The site on YceD, a ribosomal RNA accumulation protein from Tolumonas, posed a mixed chemical problem: its helices, strands and loops interleaved many carboxylates with hydrophobic side chains. A nanobody had to accommodate these charges while covering the nonpolar surface between them. All structures and effects described here were computed, and none was confirmed by experiment.

Target sequence: MQKVKLPIKIDPVRCAAKRLDYQGIVEAKHMPRLAESSKRIVGDIEATLSLFTDAQGLVVLQGTAEVTLIVECQRCSGEFEYHCKAAFSYTPLLKNTIEDELPESYELVELDENGEFDLNELLEDELILSMPIVAMHPEDECPMAGAQMTWGEINPADERPNPFAVLTSLKRK

Starting nanobody: QVQLVESGGALVQPGGSLRLSCAASGFLFILYNSRWYRQAPGKEREWVAGMRRFSGSTSYEDSVKGRFTISRDDARNTVYLQMNSLKPEDTAVYYCNVRRKDSYWGQGTQVTVSS

A model of the two together, with the target as the first chain:
């Protein structure tokens, strides 16, 4: 059975009023930043979304996204498949939104002139955030398990396609 | 630990321009959705502009669209608000905000548009 393509733009207020649920795909061609953060994307992104109004009266977009990526092992430089998964909860920024009163689990998303947001951008951001800071094979599958890195031959900027490389160097100060 | 420091607020004439800065320590702007808000005396704080983490996609409140530009310098870990064609109704304290789980605010910087 063919998987349903998800809409690119969503009006979260209208969809929440209808309590819509989505299950489908986003084509990999819509994920250029995710592709740059890995060696390549295998197949398409699979996502689920639920839009509803919570007990506080907030509009909620809640969902998951999954994709298989090819990434470079930082131990052996070989490529391997990484199964990337993200879960998220968003609430749209509306005129009556009070930032400090939002639940900690909710992220904010701004809406455009039509009251819509870009689902591809949201999913891509969540998947990039869920990528490993340092990608490695499982130890029992890596030909260089236990190998010692050689000094002076490593360029961290060149070996860090992951946007989290900056976090690693900053160390949660 | 986590700090946001706004600067660049000033008194300007209508039609003038200002550039506000928000320098961060204790976190990186590229990992967080960031926003500018403003609050005029006696009024509620209102959203002005936003920038998405990673992509840097921007959005603006209708009254500032076309006049204000939010931008991010990842090397300096700083977010900016370029404000052009300023009007008296833009007079407010401007706040930098980031959100991931909790919200963090700067102290604010005063912008006054008056002849």
């Amino acid at each position: 059975m063919q998987k349903v393509k998800l809409p690119i733009k969503i009006d979260p207020v209208r969809c929440a009023a209808k309590r819509l649920d989505y299950q489908g795909i986003v084509e990999a061609k819509h994920m250029p930043r995710l592709a740059e953060s890995s060696k390549r994307i295998v197949g398409d992104i699979e996502a689920t979304l639920s839009l509803f109004t919570d007990a506080q009266g907030l509009v909620v977009l809640q969902g998951t996204a999954e994709v298989t990526l090819i990434v470079e092992c930082q131990r052996c430089s070989g490529e391997f498949e990484y199964h990337c998964k993200a879960a998220f909860s968003y609430t749209p920024l509306l005129k009556n939104t009070i930032e400090d009163e939002l639940p900690e689990s909710y992220e904010l998303v701004e809406l455009d002139e039509n009251g819509e947001f870009d689902l591809n951008e949201l999913l891509e951001d969540e998947l990039i955030l869920s990528m490993p800071i340092v990608a490695m094979h499982p130890e029992d599958e890596c030909p260089m398990a236990g190998a010692q890195m050689t000094w002076g031959e490593i360029n961290p900027a060149d070996e860090r396609p992951n946007p989290f490389a900056v976090l690693t160097s900053l160390k949660r100060k | 630990q986590v700090q946001l420091v706004e600067s660049g607020g000033a008194l300007v004439q209508p039609g003038g321009s200002l550039r506000l800065s928000c320098a961060a320590s204790g976190f990186l702007f590229i990992l967080y959705n960031s926003r500018w808000y403003r609050q005029a005396p006696g009024k509620e704080r209102e959203w002005v502009a936003g920038m998405r983490r990673f992509s840097g996609s921007t959005s603006y409140e209708d009254s500032v669209k076309g006049r204000f530009t939010i931008s991010r310098d990842d090397a300096r870990n700083t977010v900016y608000l370029q404000m052009n064609s300023l009007k008296p109704e833009d007079t407010a304290v401007y706040y930098c905000n980031v959100r991931r789980k909790d919200s963090y605010w700067g102290q604010g910087t005063q912008v006054t548009v008056s002849s």

Numbering is sequential along each chain, not by an antibody scheme. Residues are the nanobody's unless assigned to the target. Each variant was compared with the parent sequence, the best design up to that point.

The first variant combined R53K, S55D and N97D. In CDR2, Arg53 had bonded to target Tyr90 and Glu126 and Ser55 had rested on target Arg33, while Asn97 in CDR3 grazed target Glu99. The substitutions pushed predicted binding sharply downward. No reliable pose emerged, possibly because two new carboxylates faced an acidic surface.

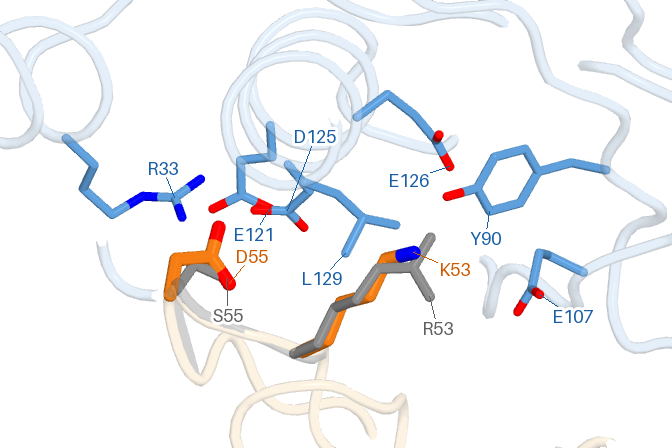
R53K and S55D overlaid on the parent pose near target Arg33, Tyr90 and Glu126, with old side chains gray, new ones orange and target residues blue. The close-ups each come from a single predicted structure, whose polar contacts are dashed; the discussion ignores those that don't recur across predictions.

R35H, N97L and R99S replaced Asn97 and two arginines. Arg35 in CDR1 had engaged target Leu108 and Glu110; Arg99 had paired with target Glu99 and hydrogen-bonded to the backbone of target Glu99, Leu102, Pro103 and Tyr106. The computed effect on binding was strongly unfavorable. The complex could not be placed confidently, plausibly because shorter, largely uncharged residues could not sustain those networks.

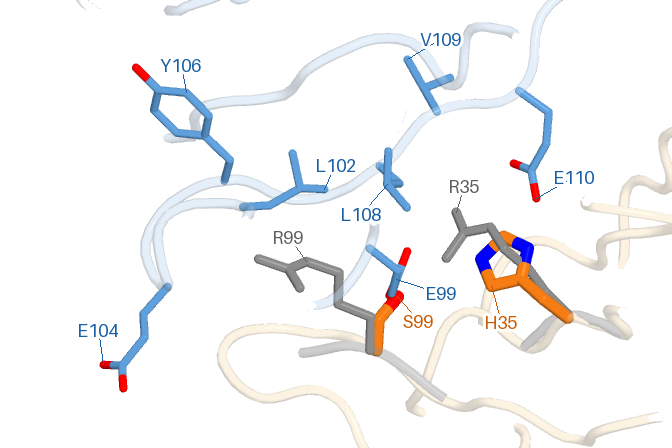
R99S and R35H overlaid on the parent pose near target Glu99, Leu108 and Glu110.

L28Q, F54R and S57K altered Leu28, which lay against target Val166 and Leu170; Phe54, which covered target Asp125, Ile128 and Leu129; and Ser57, which hydrogen-bonded to target Glu121. This variant was a heavy loser in predicted binding. Its pose was uncertain. Added positive charge apparently could not make up for two lost hydrophobic side chains.

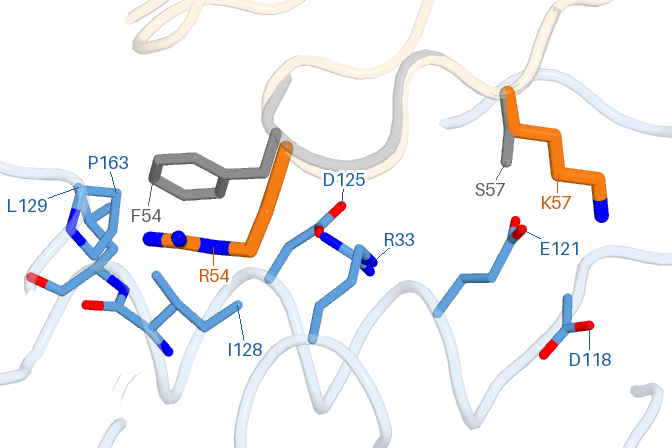
F54R and S57K overlaid on the parent pose near target Glu121, Ile128 and Leu129.

R35V, R52I and S59G changed Arg35 and Ser59, both contacting target Glu110, and Arg52, which bound target Asp125 and the Glu121 backbone. The set was a large loss for modelled binding. No dependable pose was found, probably reflecting the removal of two salt bridges.

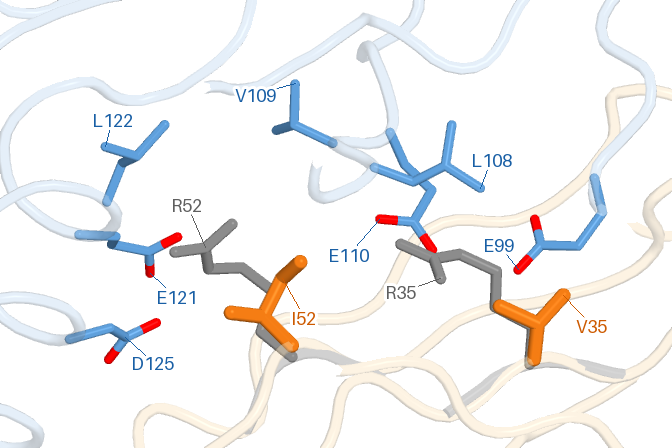
R35V and R52I overlaid on the parent pose near target Glu110 and Asp125.

R53K, S57M and R99K kept the charges that faced target Glu126 and Glu99 but replaced the hydroxyl bonded to target Glu121. They drove predicted binding far downward. The binding geometry was unresolved. Lysine offers fewer hydrogen-bonding directions than arginine, which may have mattered at position 99.

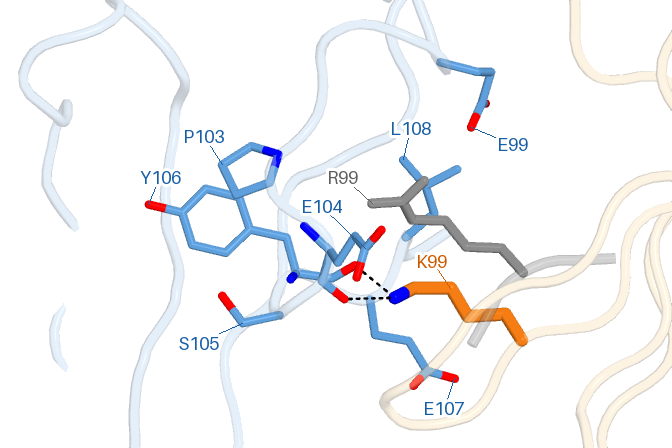
R99K near target Glu99, Pro103 and Tyr106.

S55H and S103Y enlarged the serines beside target Arg33 and Glu99, respectively. The predicted effect on binding was unfavorable. His55 only brushed target Arg33 and Glu121, while Tyr103 shifted to target Asp100 and Asn97 gained a hydrogen bond to target Glu99. Small side chains may have fitted these positions better.

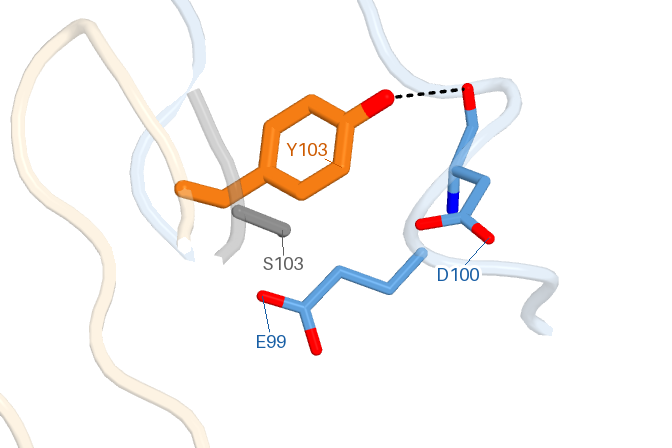
S103Y near target Glu99 and Asp100.

G50Q and S55D changed CDR2 at Gly50, marginally in contact with target Glu110, and at Ser55, against target Arg33. The pair was a decided loser in computed binding. No credible pose resulted. Asp55 might have been repelled by nearby target Asp125, or Gln50 might have crowded the interface.

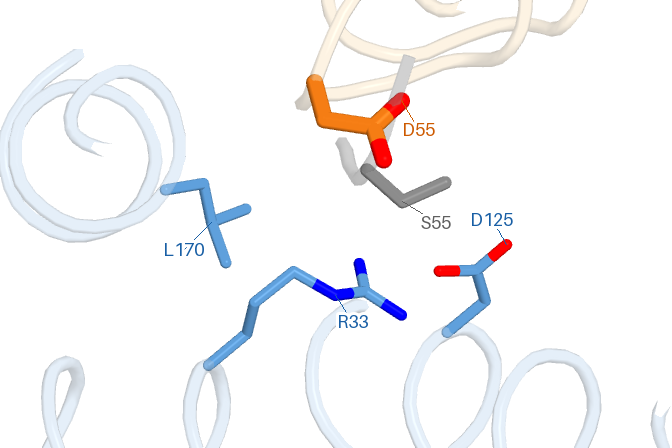
S55D near target Arg33 and Asp125.

R53P, F54L and S57T reworked CDR2 where it met target Tyr90 and Glu126, the Ile128 and Leu129 patch, and Glu121. Together they were a gain for predicted binding and entered the parent sequence. Pro53 settled on target Leu129, Leu54 kept the contacts of Phe54, and Thr57 added packing to its hydrogen bond with target Glu121, which Ser55 now also bound. Closer fit probably contributed. The Arg53 contacts proved dispensable here, so their loss need not explain the R53K variants.

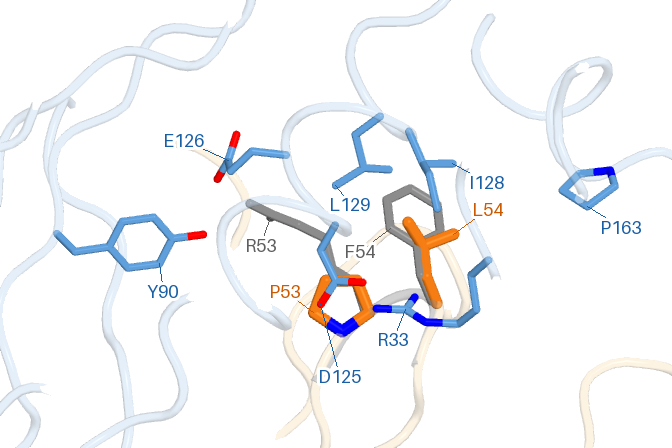
F54L and R53P near target Tyr90, Ile128 and Leu129.

R99K and K101M altered the Arg99 network around target Glu99 and the side chain of Lys101, whose backbone bonded to target Glu107. They pushed modelled binding steeply downward. Met101 kept that bond, but Lys99 reached only the backbone of target Glu104 and Tyr106, without a salt bridge. Charge alone seemed unable to replace the guanidinium group.

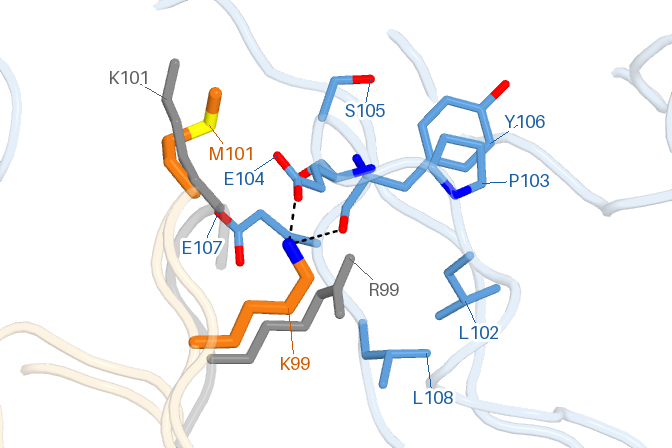
R99K and K101M near target Glu104, Tyr106 and Glu107.

R100Y and D102E replaced Arg100, now salt-bridged to target Glu107 and Glu126, and Asp102, close to the like-charged target Glu104. The computed verdict on binding was unfavorable. Tyr100 lay on target Leu129 and Glu102 made no lasting contact. The new packing presumably did not repay two lost salt bridges.

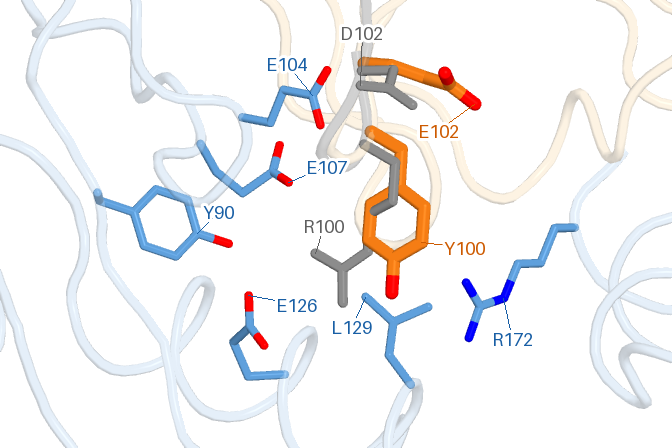
R100Y and D102E near target Glu104, Glu107, Glu126 and Leu129.

N33R, L54W and K101M changed Asn33, which skimmed target Glu107 and Leu108, together with Leu54 on the hydrophobic patch and Lys101 beside target Glu107. The variant lost badly in predicted binding. No trustworthy pose was obtained. Tryptophan may have been too bulky, although either accompanying substitution could have been responsible.

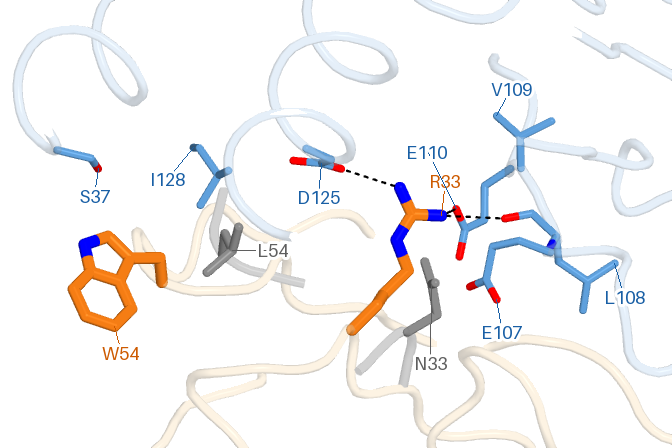
L54W and N33R near target Leu108, Asp125 and Ile128.

L31A, R100S and D102K affected Leu31, loosely touching target Leu129, Pro163 and Leu167, as well as the Arg100 salt bridges and Asp102 near target Glu104. They were a loss for predicted binding. Ala31 met target Pro163, Ser100 scarcely reached target Glu107, and Lys102 found no stable partner. Losing Arg100 was again a plausible cause.

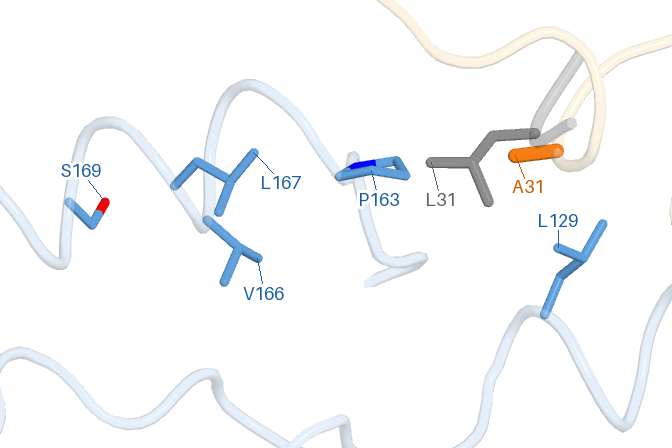
L31A near target Leu129, Pro163 and Leu167.

Y32T, N33R and R35I altered CDR1, where Tyr32 had no steady partner, Asn33 made slight contacts, and Arg35 held target Leu108 and Glu110. They sent computed binding far downward. Arg33 took over both partners of Arg35, Ile35 hardly touched the target, and framework Trp47 and Trp105 each lost a contact. Relocating the arginine may have disturbed the wider fit, though its own contacts did not explain the result.

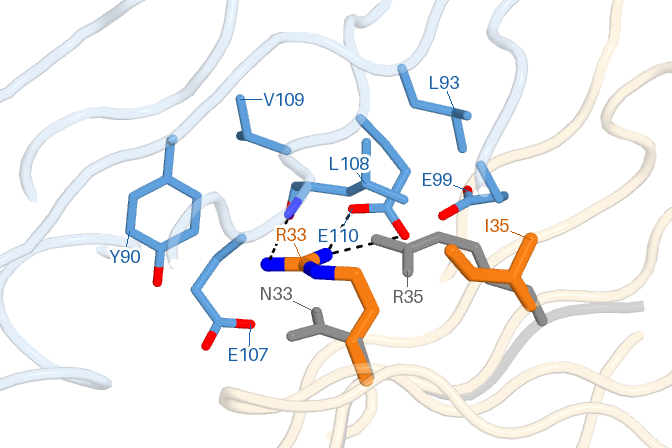
N33R and R35I near target Leu93, Leu108 and Glu110.

T57Y, R100L and D102N replaced Thr57 at target Glu121, Arg100 between target Glu107 and Glu126, and Asp102 near target Glu104. The predicted effect on binding was markedly unfavorable. The pose was indeterminate, perhaps because a bulky ring at position 57 compounded the missing salt bridges.

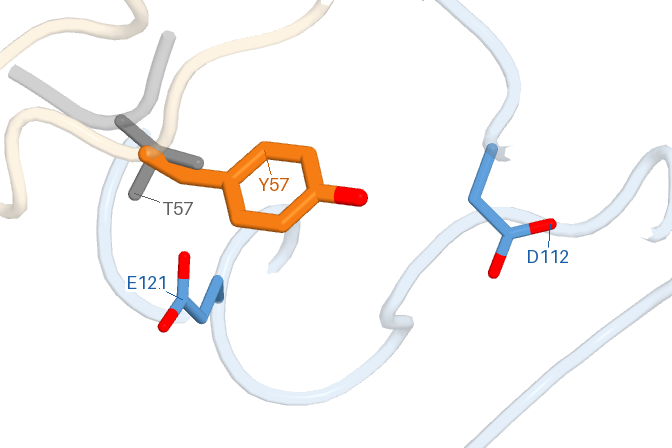
T57Y near target Asp112 and Glu121.

R99I and Y104E changed Arg99, bound to target Glu99 and the adjoining backbone, and Tyr104, which lacked a consistent contact. This pair was a severe loser in modelled binding. No firm pose emerged. Isoleucine could form none of the arginine's polar bonds, and the added glutamate may have repelled the target.

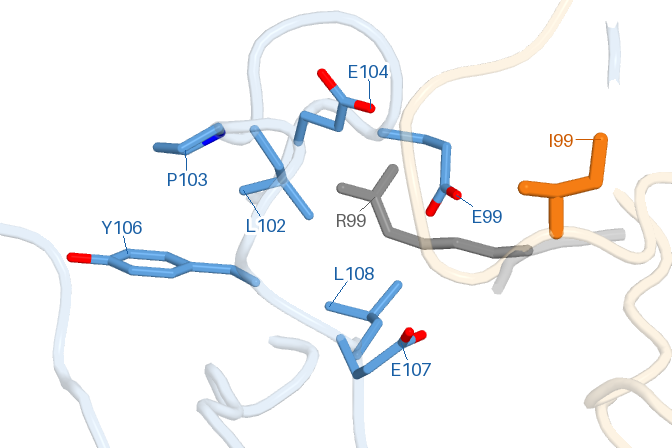
R99I overlaid on the parent pose near target Glu99, Pro103 and Tyr106.

Y32F, R52N and L54H altered the unengaged Tyr32, Arg52, then bonded to target Tyr90 and Asp125, and Leu54 on target Ile128 and Leu129. They were a large loss for predicted binding. The complex was poorly defined, consistent with a broken salt bridge and a polar ring on the hydrophobic patch.

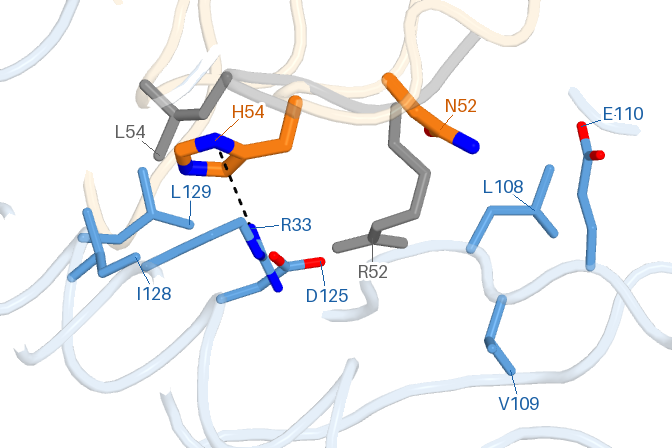
L54H and R52N near target Asp125, Ile128 and Leu129.

L28I, Y32F and D102G changed Leu28 and Tyr32, neither then in steady contact, and Asp102 beside target Glu104. They pushed predicted binding upward and joined the parent sequence. Ile28 remained unengaged, Phe32 packed against target Leu167, and Gly102 formed a backbone-to-backbone hydrogen bond with target Glu104. Relieved repulsion and glycine's flexibility may have helped, but no substitution was tested alone.

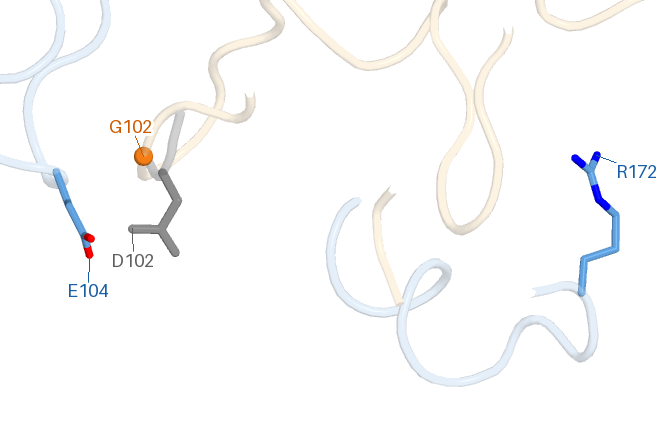
D102G near target Glu104 and Arg172.

F29L and L54I replaced Phe29, which had no persistent contact, and Leu54, on target Asp125, Ile128 and Leu129. The computed effect on binding was favorable, and both were retained. Leu29 stayed unengaged and Ile54 kept the same partners. Pro53 regained a contact with target Leu129 that the preceding variant had lost, and Ser55 moved its hydrogen bonding from target Glu121 to Asp125. The β-branched isoleucine may have seated CDR2 more closely.

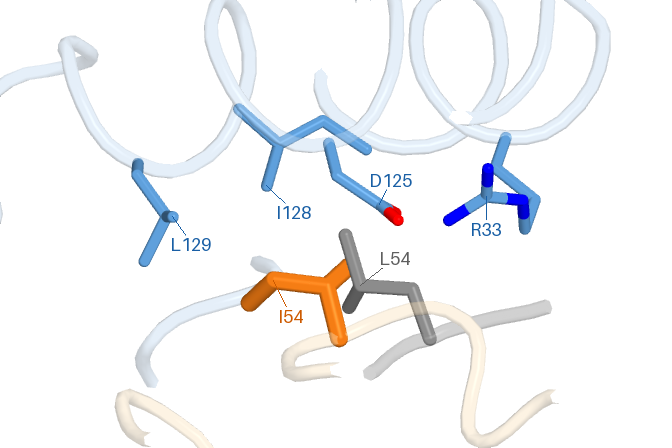
L54I near target Asp125, Ile128 and Leu129.

This last variant was the best overall, with a confidently modelled interface and far better predicted binding than the start. It carried L28I, F29L, Y32F, R53P, F54I, S57T and D102G.

Final nanobody: QVQLVESGGALVQPGGSLRLSCAASGFILILFNSRWYRQAPGKEREWVAGMRPISGTTSYEDSVKGRFTISRDDARNTVYLQMNSLKPEDTAVYYCNVRRKGSYWGQGTQVTVSS

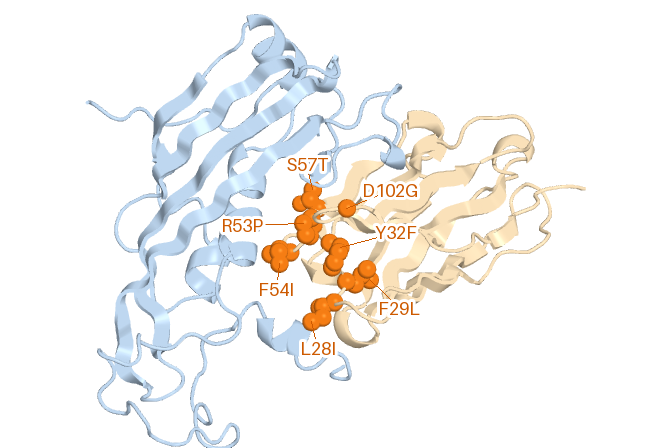
The final complex, with the target pale blue, the nanobody pale orange and side chains differing from the start as orange spheres.

Although substitutions were always tested in groups, the predictions favored keeping four arginines: Arg35 for target Leu108 and Glu110, Arg52 for target Tyr90 and Asp125, Arg99 for target Glu99 and the neighboring backbone, and Arg100 for target Glu107 and Glu126. Every variant that replaced one fared worse. Framework Tyr37, Trp47 and Trp105, never varied, extended the interface over target Leu93, Glu99, Asp100 and Glu110.

Elsewhere the predictions favored compact nonpolar residues, Pro53 and Ile54, on the target Ile128 and Leu129 patch, with aliphatic Ile28 and Leu31 toward target Leu167. Small hydroxyl side chains at 55, 57 and 103 suited target Asp125, Glu121 and Glu99, and glycine suited position 102. The predictions disfavored added carboxylates, lysine in place of Arg99, polar or oversized residues at 54, and bulk at the three hydroxyl positions.